Q: The target is a DUF5329 domain-containing protein from Gammaproteobacteria: MFLRVIKNALLLPFVLALSTQVFAVQSDEIKHLLAYVEATDCQYERNGKHHNGSEALAHIRKKYDYYQDDIQSAEDFIKYAATKSNLSGKHYKVHCDNQKSIKSSDWLKAELSAFRKAQN

The starting nanobody, numbered sequentially rather than by an antibody scheme, is: DVQLVESGGGLVQPGGSLRLSCAASGRLLSVPIMGWFRQAPGKEREFIGAIDWLEDITYYALSEKGRFTISRDNSKNTLYLQMNSLRPEDTAVYYCAATRHVTGRSEEYWKYWGQGTLVTVSS

Structure prediction before any mutation:
Amino acid sequence: MFLRVIKNALLLPFVLALSTQVFAVQSDEIKHLLAYVEATDCQYERNGKHHNGSEALAHIRKKYDYYQDDIQSAEDFIKYAATKSNLSGKHYKVHCDNQKSIKSSDWLKAELSAFRKAQN
Amino acid sequence: DVQLVESGGGLVQPGGSLRLSCAASGRLLSVPIMGWFRQAPGKEREFIGAIDWLEDITYYALSEKGRFTISRDNSKNTLYLQMNSLRPEDTAVYYCAATRHVTGRSEEYWKYWGQGTLVTVSS
Repeated sequence: MFLRVIKNALLLPFVLALSTQVFAVQSDEIKHLLAYVEATDCQYERNGKHHNGSEALAHIRKKYDYYQDDIQSAEDFIKYAATKSNLSGKHYKVHCDNQKSIKSSDWLKAELSAFRKAQN
Repeated sequence: DVQLVESGGGLVQPGGSLRLSCAASGRLLSVPIMGWFRQAPGKEREFIGAIDWLEDITYYALSEKGRFTISRDNSKNTLYLQMNSLRPEDTAVYYCAATRHVTGRSEEYWKYWGQGTLVTVSS
């Protein structure tokens, strides 16, 4: 009697723990990308204006909050919050010293890939 | 759904000014882009400009940018069109519109529309 209850209880927490772990991995990836943006020494270009990492984070977080119902992954986050202006159609760009500018989407996809490799 | 109601139209003399309002209600978080169009008698509907509150930008299609200003009051969910130095050719029905995403600026990309407000510029 006592051992059967323990077996069933352990099975239920294990299923919930797996669901929580998948959600935590996706949340951790987005948190990492947000921190990566905030910490950058590069200039983030949006609609022809340049922004530092802190200003870029504020804007990207605003779009993240707006699109959160459409965002189920870090790839969705990049697509909806950090790729391009909806009104102008202009892609966001990152300008780092002594380098050609690159699209924000490519910049963050590369960081996402590196982050995932570090997690194994 | 989103509802848009324009007001402030009327008769104004050439050189005068007029401020149009567009009161927005409903699922406003689903439509970050709001804009103004106009349609003069016998002409196609013309894009004037838009504001994207997520980007904090305003975009104008008309060469007459110095005369028209688009602004938004988030506390009242109201879009404005300030029109100065009005001319007889500015006579039109003015429409407020809203959308989630714009691939182009023609009217087929705009999902929600007001019923319009008439502006007549005449002596």

A: Every structure and binding outcome here comes from prediction, not measurement.

Q: D52H changes the binder's Asp52 in CDR2, whose contacts are unknown because the starting design cannot be placed reliably on the target. Which binds more strongly, variant or parent?

A: The parent is predicted to, so it stays. The variant has no reliable placement either, leaving the loss unexplained.

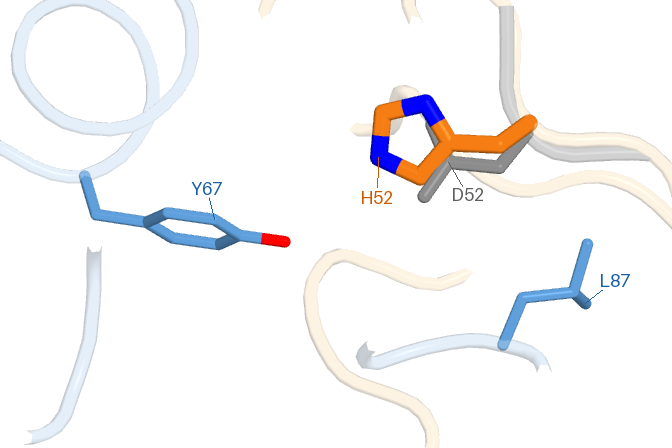
D52H near target Tyr67 and Leu87, with the old binder laid onto the new pose, the old side chain gray, the new one orange and target residues blue. Each close-up shows one of several predicted models, with close polar atoms joined by dashes; only those that persist from model to model count as bonds in the text.

Q: P32V in CDR1 and D56N in CDR2 also replace residues with unknown partners. Does this variant hold on as well as before?

A: Yes, about as well in the prediction. Removing a proline ring and a negative charge leaves the binding mode unsettled, and neither swap is kept.

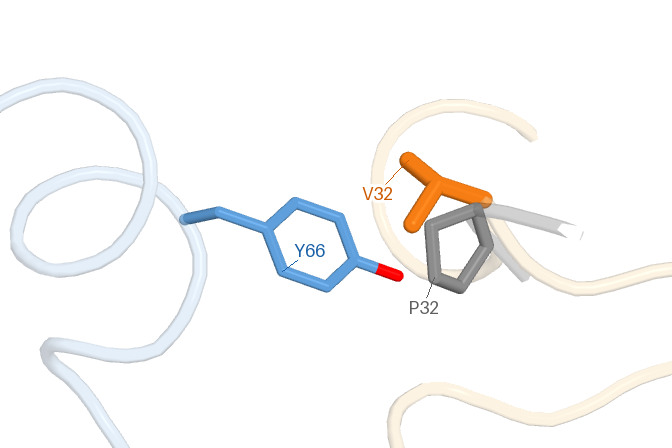
P32V beside the target's Tyr66.

Q: Would you expect L29V, shortening a CDR1 leucine with no established contacts, to loosen the hold?

A: No, the modelled hold is essentially unchanged. The binder's Val29 hydrogen-bonds to target Tyr66, but through its backbone, which needs no particular side chain. The parent stays.

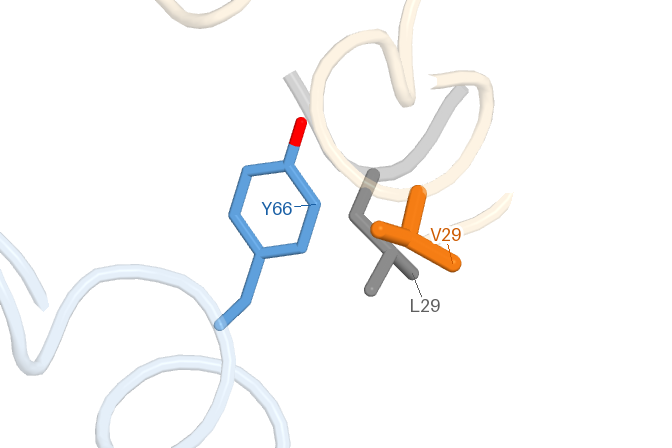
L29V beside the target's Tyr66.

Q: If we swap in L29M and, in CDR2, E55Q, with neither old residue's contacts known, does the binder hold on any differently?

A: Yes, it is predicted to lose some hold, and the pair is dropped. Neutralizing the binder's Glu55 may matter, but the structure is too uncertain to say.

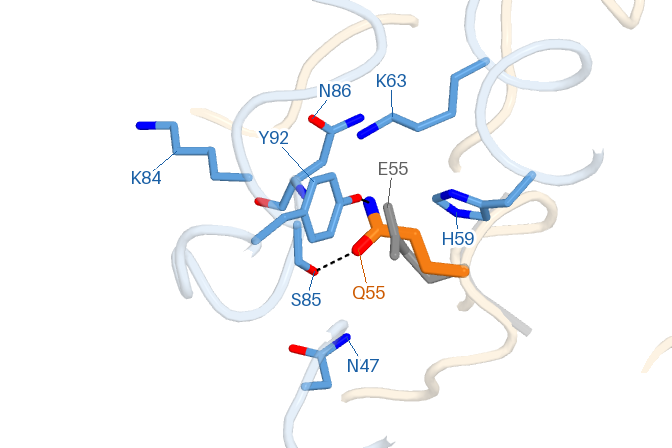
E55Q among target residues including His59, Lys63, Ser85 and Tyr92.

Q: E55F and R100Q remove charges from CDR2 and CDR3, their partners again unknown. Is the effect on affinity positive, negative or null?

A: Negative, as computed, so the parent stays. Either charge could be useful, though there is no dependable geometry to show how.

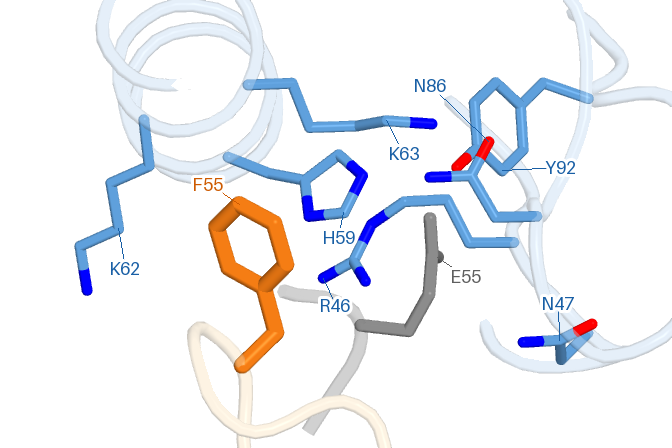
E55F among target residues including His59, Lys62, Lys63 and Tyr92.

Q: P32Y and A50F put aromatic rings at CDR1 and CDR2 sites with no known contacts. Is that likely to hurt the interaction?

A: Yes, it is predicted to hurt, and both are discarded. The bulk may be hard to accommodate, but the complex remains poorly defined.

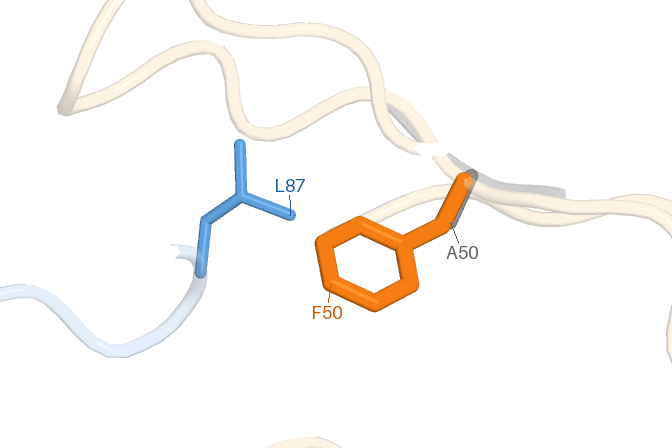
A50F near target Leu87, with the old binder laid onto the new pose.

Q: Rank P32A with E55Q against the parent, where those positions are still unplaced. Which binds more strongly?

A: The parent, by prediction, and it is retained. This variant also docks ambiguously. Each variant so far lacking the binder's acid at 55 does worse, hinting that the charge helps, though each carries another swap.

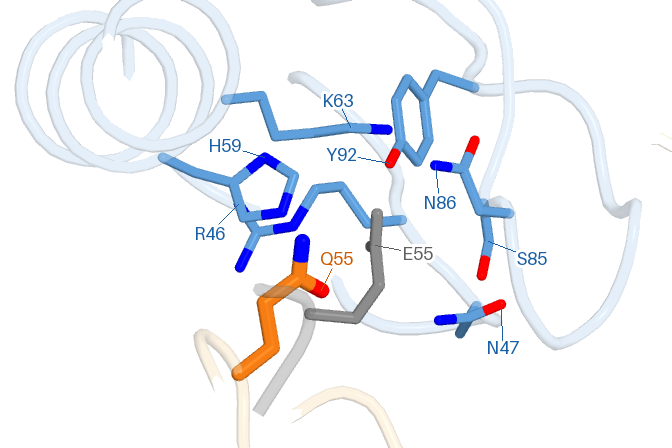
E55Q with target residues including Arg46, His59, Lys63 and Tyr92.

Q: L54W enlarges a CDR2 leucine whose neighbours are uncertain. Does the variant still hold on as well?

A: No, its modelled hold is weaker, so the binder keeps Leu54. Tryptophan may be too large, though no trustworthy structure confirms it.

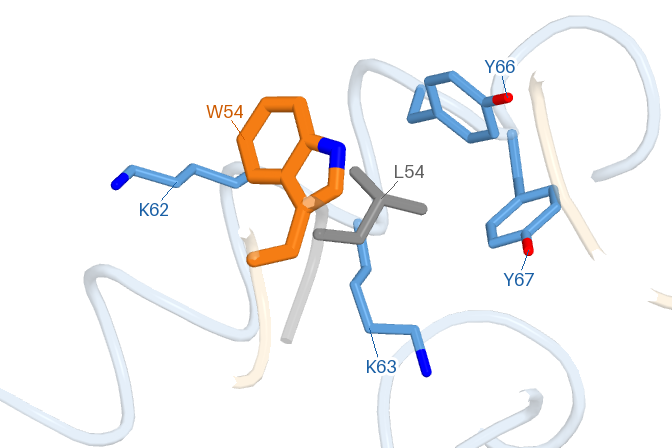
L54W near target Lys62, Lys63, Tyr66 and Tyr67.

Q: Would you expect A50L with I57N, both at CDR2 sites with unresolved contacts, to loosen the hold?

A: Yes, it loosens in the prediction, and the parent stays. One swap adds bulk and the other trades hydrocarbon for an amide, but with the placement still unclear, neither can be singled out.

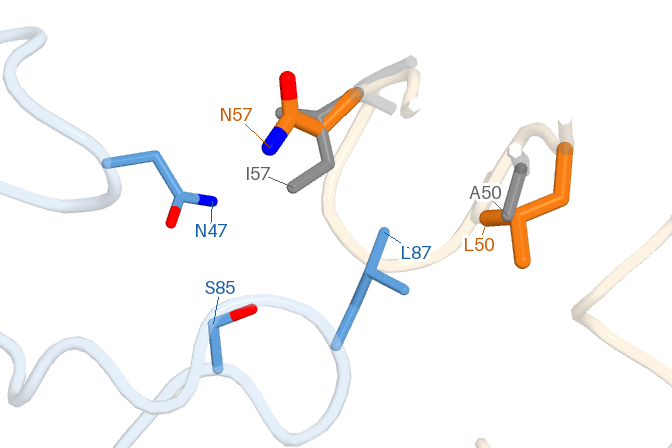
I57N and A50L near target Asn47, Ser85 and Leu87.

Q: E55D shortens the binder's Glu55, and H101Y replaces its His101 in CDR3; neither has known partners. Does it hold on any differently?

A: Yes, it is predicted to hold on far better, and this variant becomes the parent. The complex is now well defined. Binder Asp55 forms a salt bridge with target Lys63, hydrogen-bonds to target His59, Ser85 and Tyr92, and rests against that serine. Binder Tyr101 lies against target Tyr67, Tyr80 and Asn86. The shorter acid plausibly fits this polar site while the tyrosine covers an aromatic patch, but the gain belongs to the pair.

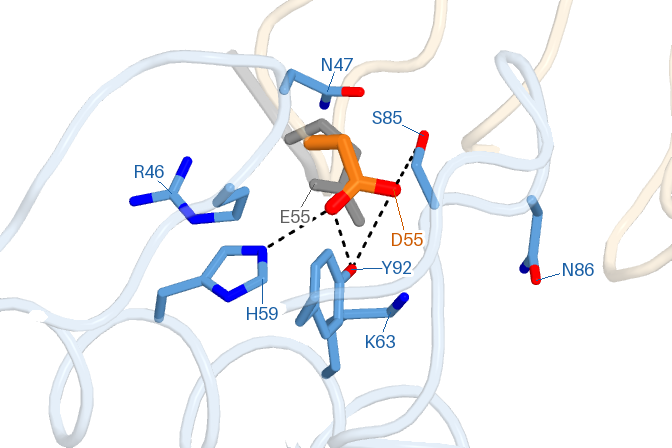
E55D among target residues including His59, Lys63, Ser85 and Tyr92.

Q: In this parent's CDR3, Thr103 hydrogen-bonds to the backbone of target Asn86, while Gly104 has no lasting contact. Is the effect of T103P with G104H positive, negative or null?

A: Negative for predicted affinity, so both are dropped. Neither new residue engages the target consistently, although binder Trp53 gains contact with target Tyr66. The lost hydrogen bond or a stiffer loop could be responsible.

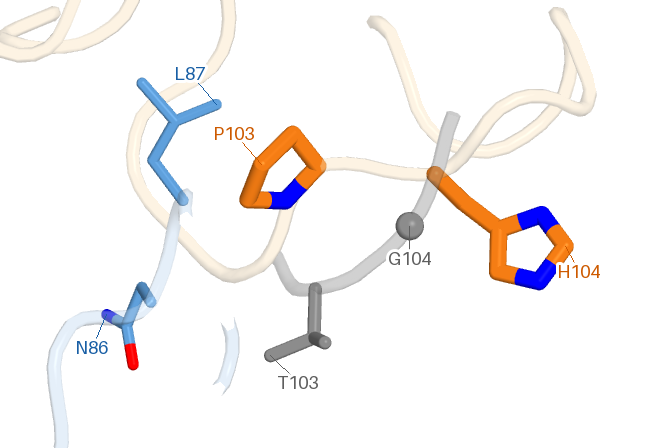
T103P and G104H near target Asn86 and Leu87, with the old binder laid onto the new pose.

Q: The binder's Asp52 sits against target Leu87, and its Thr103 has that hydrogen bond. Is D52S with T103S likely to hurt?

A: Yes, the predicted loss is large, and the parent stays. The variant no longer docks reliably. Serine preserves threonine's hydroxyl, which makes losing Asp52 the more tempting explanation, but the swaps are not separated.

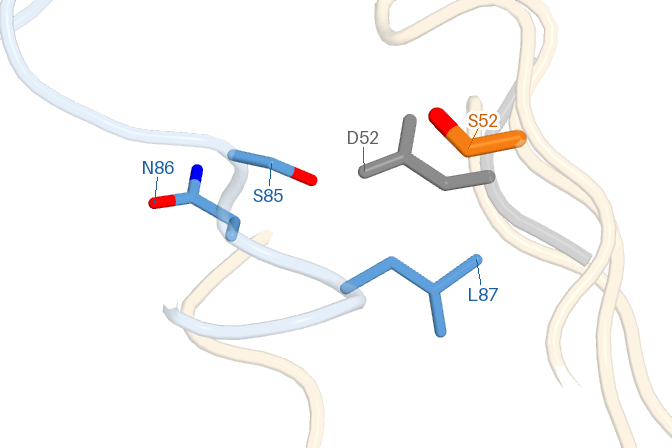
D52S near target Ser85, Asn86 and Leu87.

Q: Binder Ile57 touches target Asn47 and Leu87, while binder Tyr101 covers target Tyr67, Tyr80 and Asn86. Which binds more strongly, I57Y with Y101N or the parent?

A: Neither; they look equivalent in the prediction, so the parent remains. The new Tyr57 keeps isoleucine's contacts and adds target Ser88, while the new Asn101 hydrogen-bonds to target Tyr67 and Asn86. However, Tyr67 loses its packing with binder Leu54 and its hydrogen bond to the backbone of binder Arg100. Gains and losses may cancel.

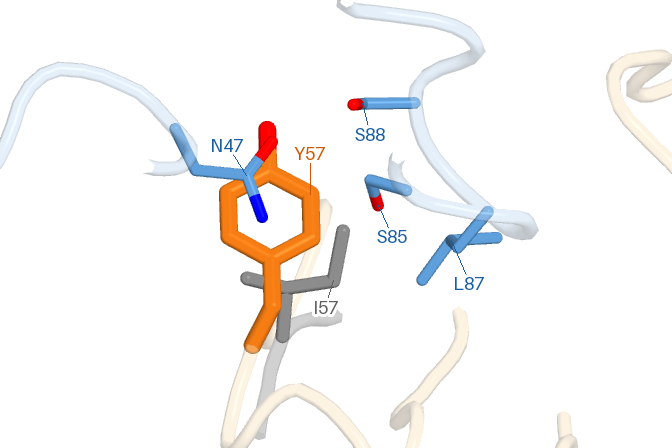
I57Y near target Asn47, Ser85, Leu87 and Ser88.

Q: The binder's Val31 only grazes target Tyr66, as its Val102 does target Asn86. With V31I and V102A, does it still hold on as well?

A: Yes, about as well, as modelled. Both new residues brush the same partners, and binder Ala102 also skims target Leu87. Such marginal contacts probably tolerate small size changes. Neither swap carries forward.

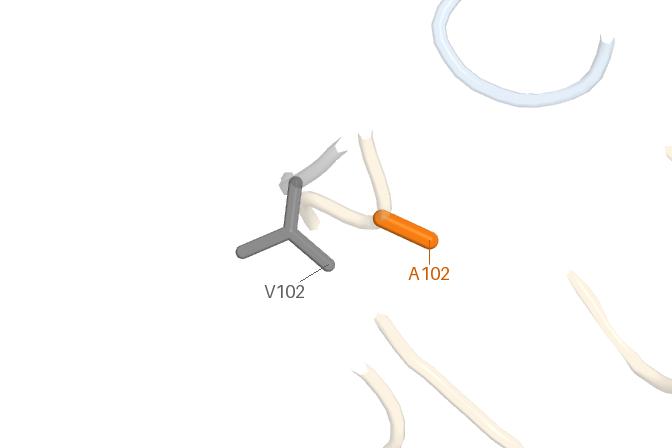
V102A, with no target residue close enough to be drawn.

Q: The binder's Asp52 and Ile57 both meet target Leu87, and Ile57 also reaches target Asn47. Would you expect D52Y with I57N to loosen the hold?

A: Yes, the computed hold loosens greatly, and the parent stays. No convincing binding mode survives. A large ring at 52 and a polar amide at 57 may spoil the fit around Leu87, though their shares are unknown.

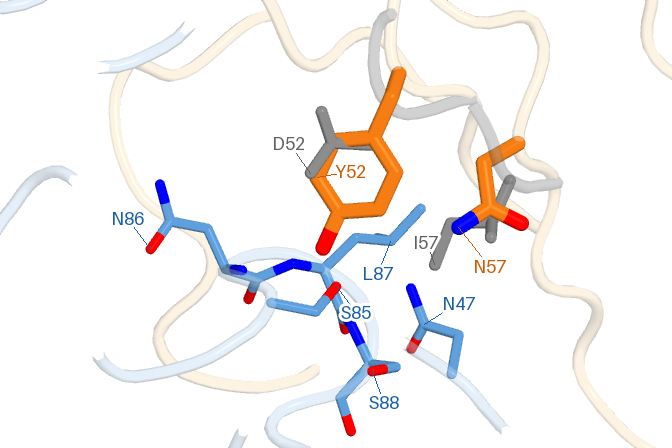
D52Y and I57N near target residues including Asn47 and Leu87, with the variant laid onto the earlier design's pose.

Q: The binder's Ser30 in CDR1 brushes target Tyr66, and its Ile51 in CDR2 brushes target Leu87. With S30L and I51H, does it hold on any differently?

A: Yes, it is predicted to hold on better, making this the new parent. Leu30 and His51 make the same faint contacts as their predecessors, so the contacts do not explain the gain.

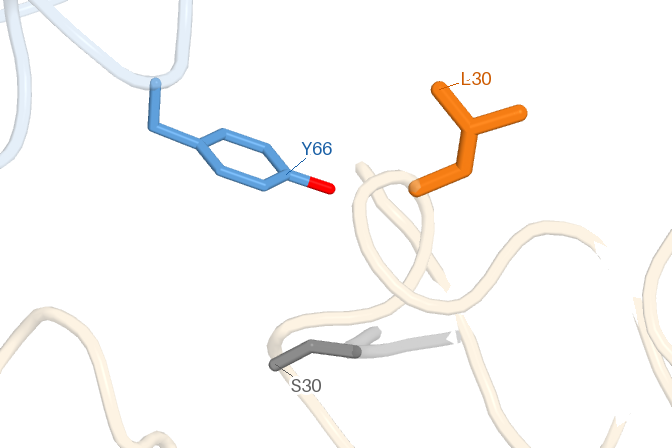
S30L near target Tyr66, with the old binder laid onto the new pose.

Q: Binder Leu29 scarcely reaches target Tyr66, whereas binder Ala50 nestles against target Leu87. Is the effect of L29T with A50W positive, negative or null?

A: Strongly negative in the prediction, so both are discarded. The binder's placement becomes uncertain. Tryptophan may crowd Leu87, consistent with the phenylalanine and leucine variants at 50, although each includes a second swap.

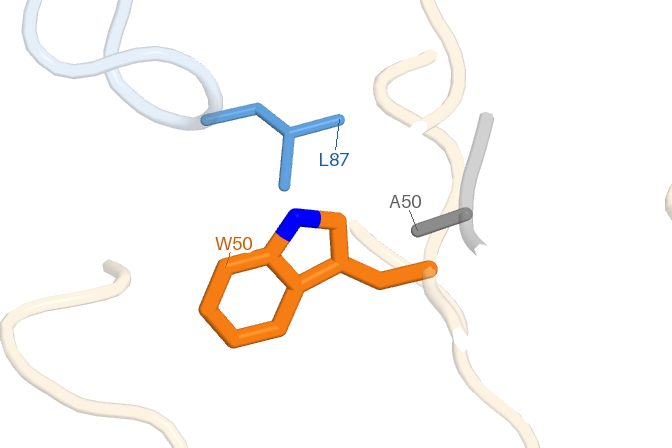
A50W beside the target's Leu87.

Q: In the current parent, Thr103 no longer keeps a steady contact with the target. Is T103A likely to hurt?

A: No, it is predicted to help, and it is kept. Binder Ala103 forms a backbone-to-backbone hydrogen bond with target Asn86 and rests on target Leu87, while binder Ile33 gains contact with both. This lone swap earns the credit, probably because a small, unbranched, nonpolar side chain lets the loop settle closer without proline's backbone constraints.

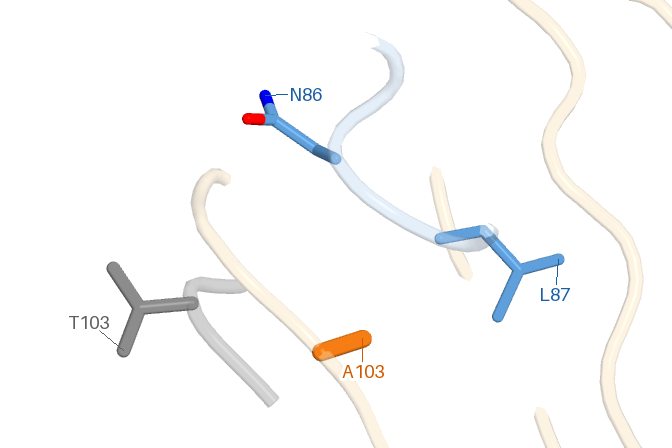
T103A near target Asn86 and Leu87, with the old binder laid onto the new pose.

Q: Which design comes out best overall?

A: The one carrying S30L, I51H, E55D, H101Y and T103A. Its interface is confidently modelled, and it is predicted to bind far better than the start: DVQLVESGGGLVQPGGSLRLSCAASGRLLLVPIMGWFRQAPGKEREFIGAHDWLDDITYYALSEKGRFTISRDNSKNTLYLQMNSLRPEDTAVYYCAATRYVAGRSEEYWKYWGQGTLVTVSS

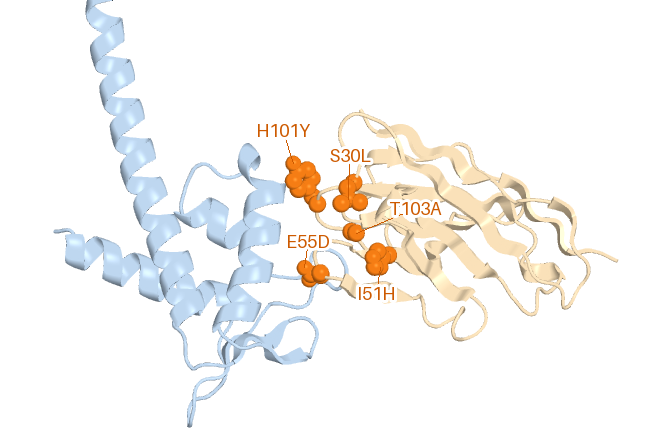
The whole final complex, with the target pale blue, the binder pale orange and side chains that differ from the start as orange spheres.

Q: What does this target want from a binder?

A: The predictions favor a short acid at binder position 55, pairing with target Lys63 and, in the final design, hydrogen-bonding to target Asn47, His59, Ser85 and Tyr92.

They also favor a close fit around target Leu87, supplied by the binder's Ile33, Ala50, Asp52, Ile57, Tyr59 and Ala103. That suggests small side chains at 50 and 103, aspartate at 52 and a good packing surface at 57.

Along the target's helical face, binder Pro32 and Leu54 offer nonpolar contact to target Tyr66, and binder Trp53 lies against target Lys62. Binder Arg100 hydrogen-bonds to target Tyr66 and Tyr67 and pairs its positive charge with target Asp70. Binder Tyr101 meets target Tyr67, Asp70 and Tyr80, though asparagine serves comparably when accompanied by I57Y.

The predictions argue against histidine at 52 and tryptophan at 54, each unfavorable alone. On the weaker evidence of paired swaps, they also argue against other replacements at 52, bulk at 50, asparagine at 57, proline at 103 and removing the charge at 55 or 100.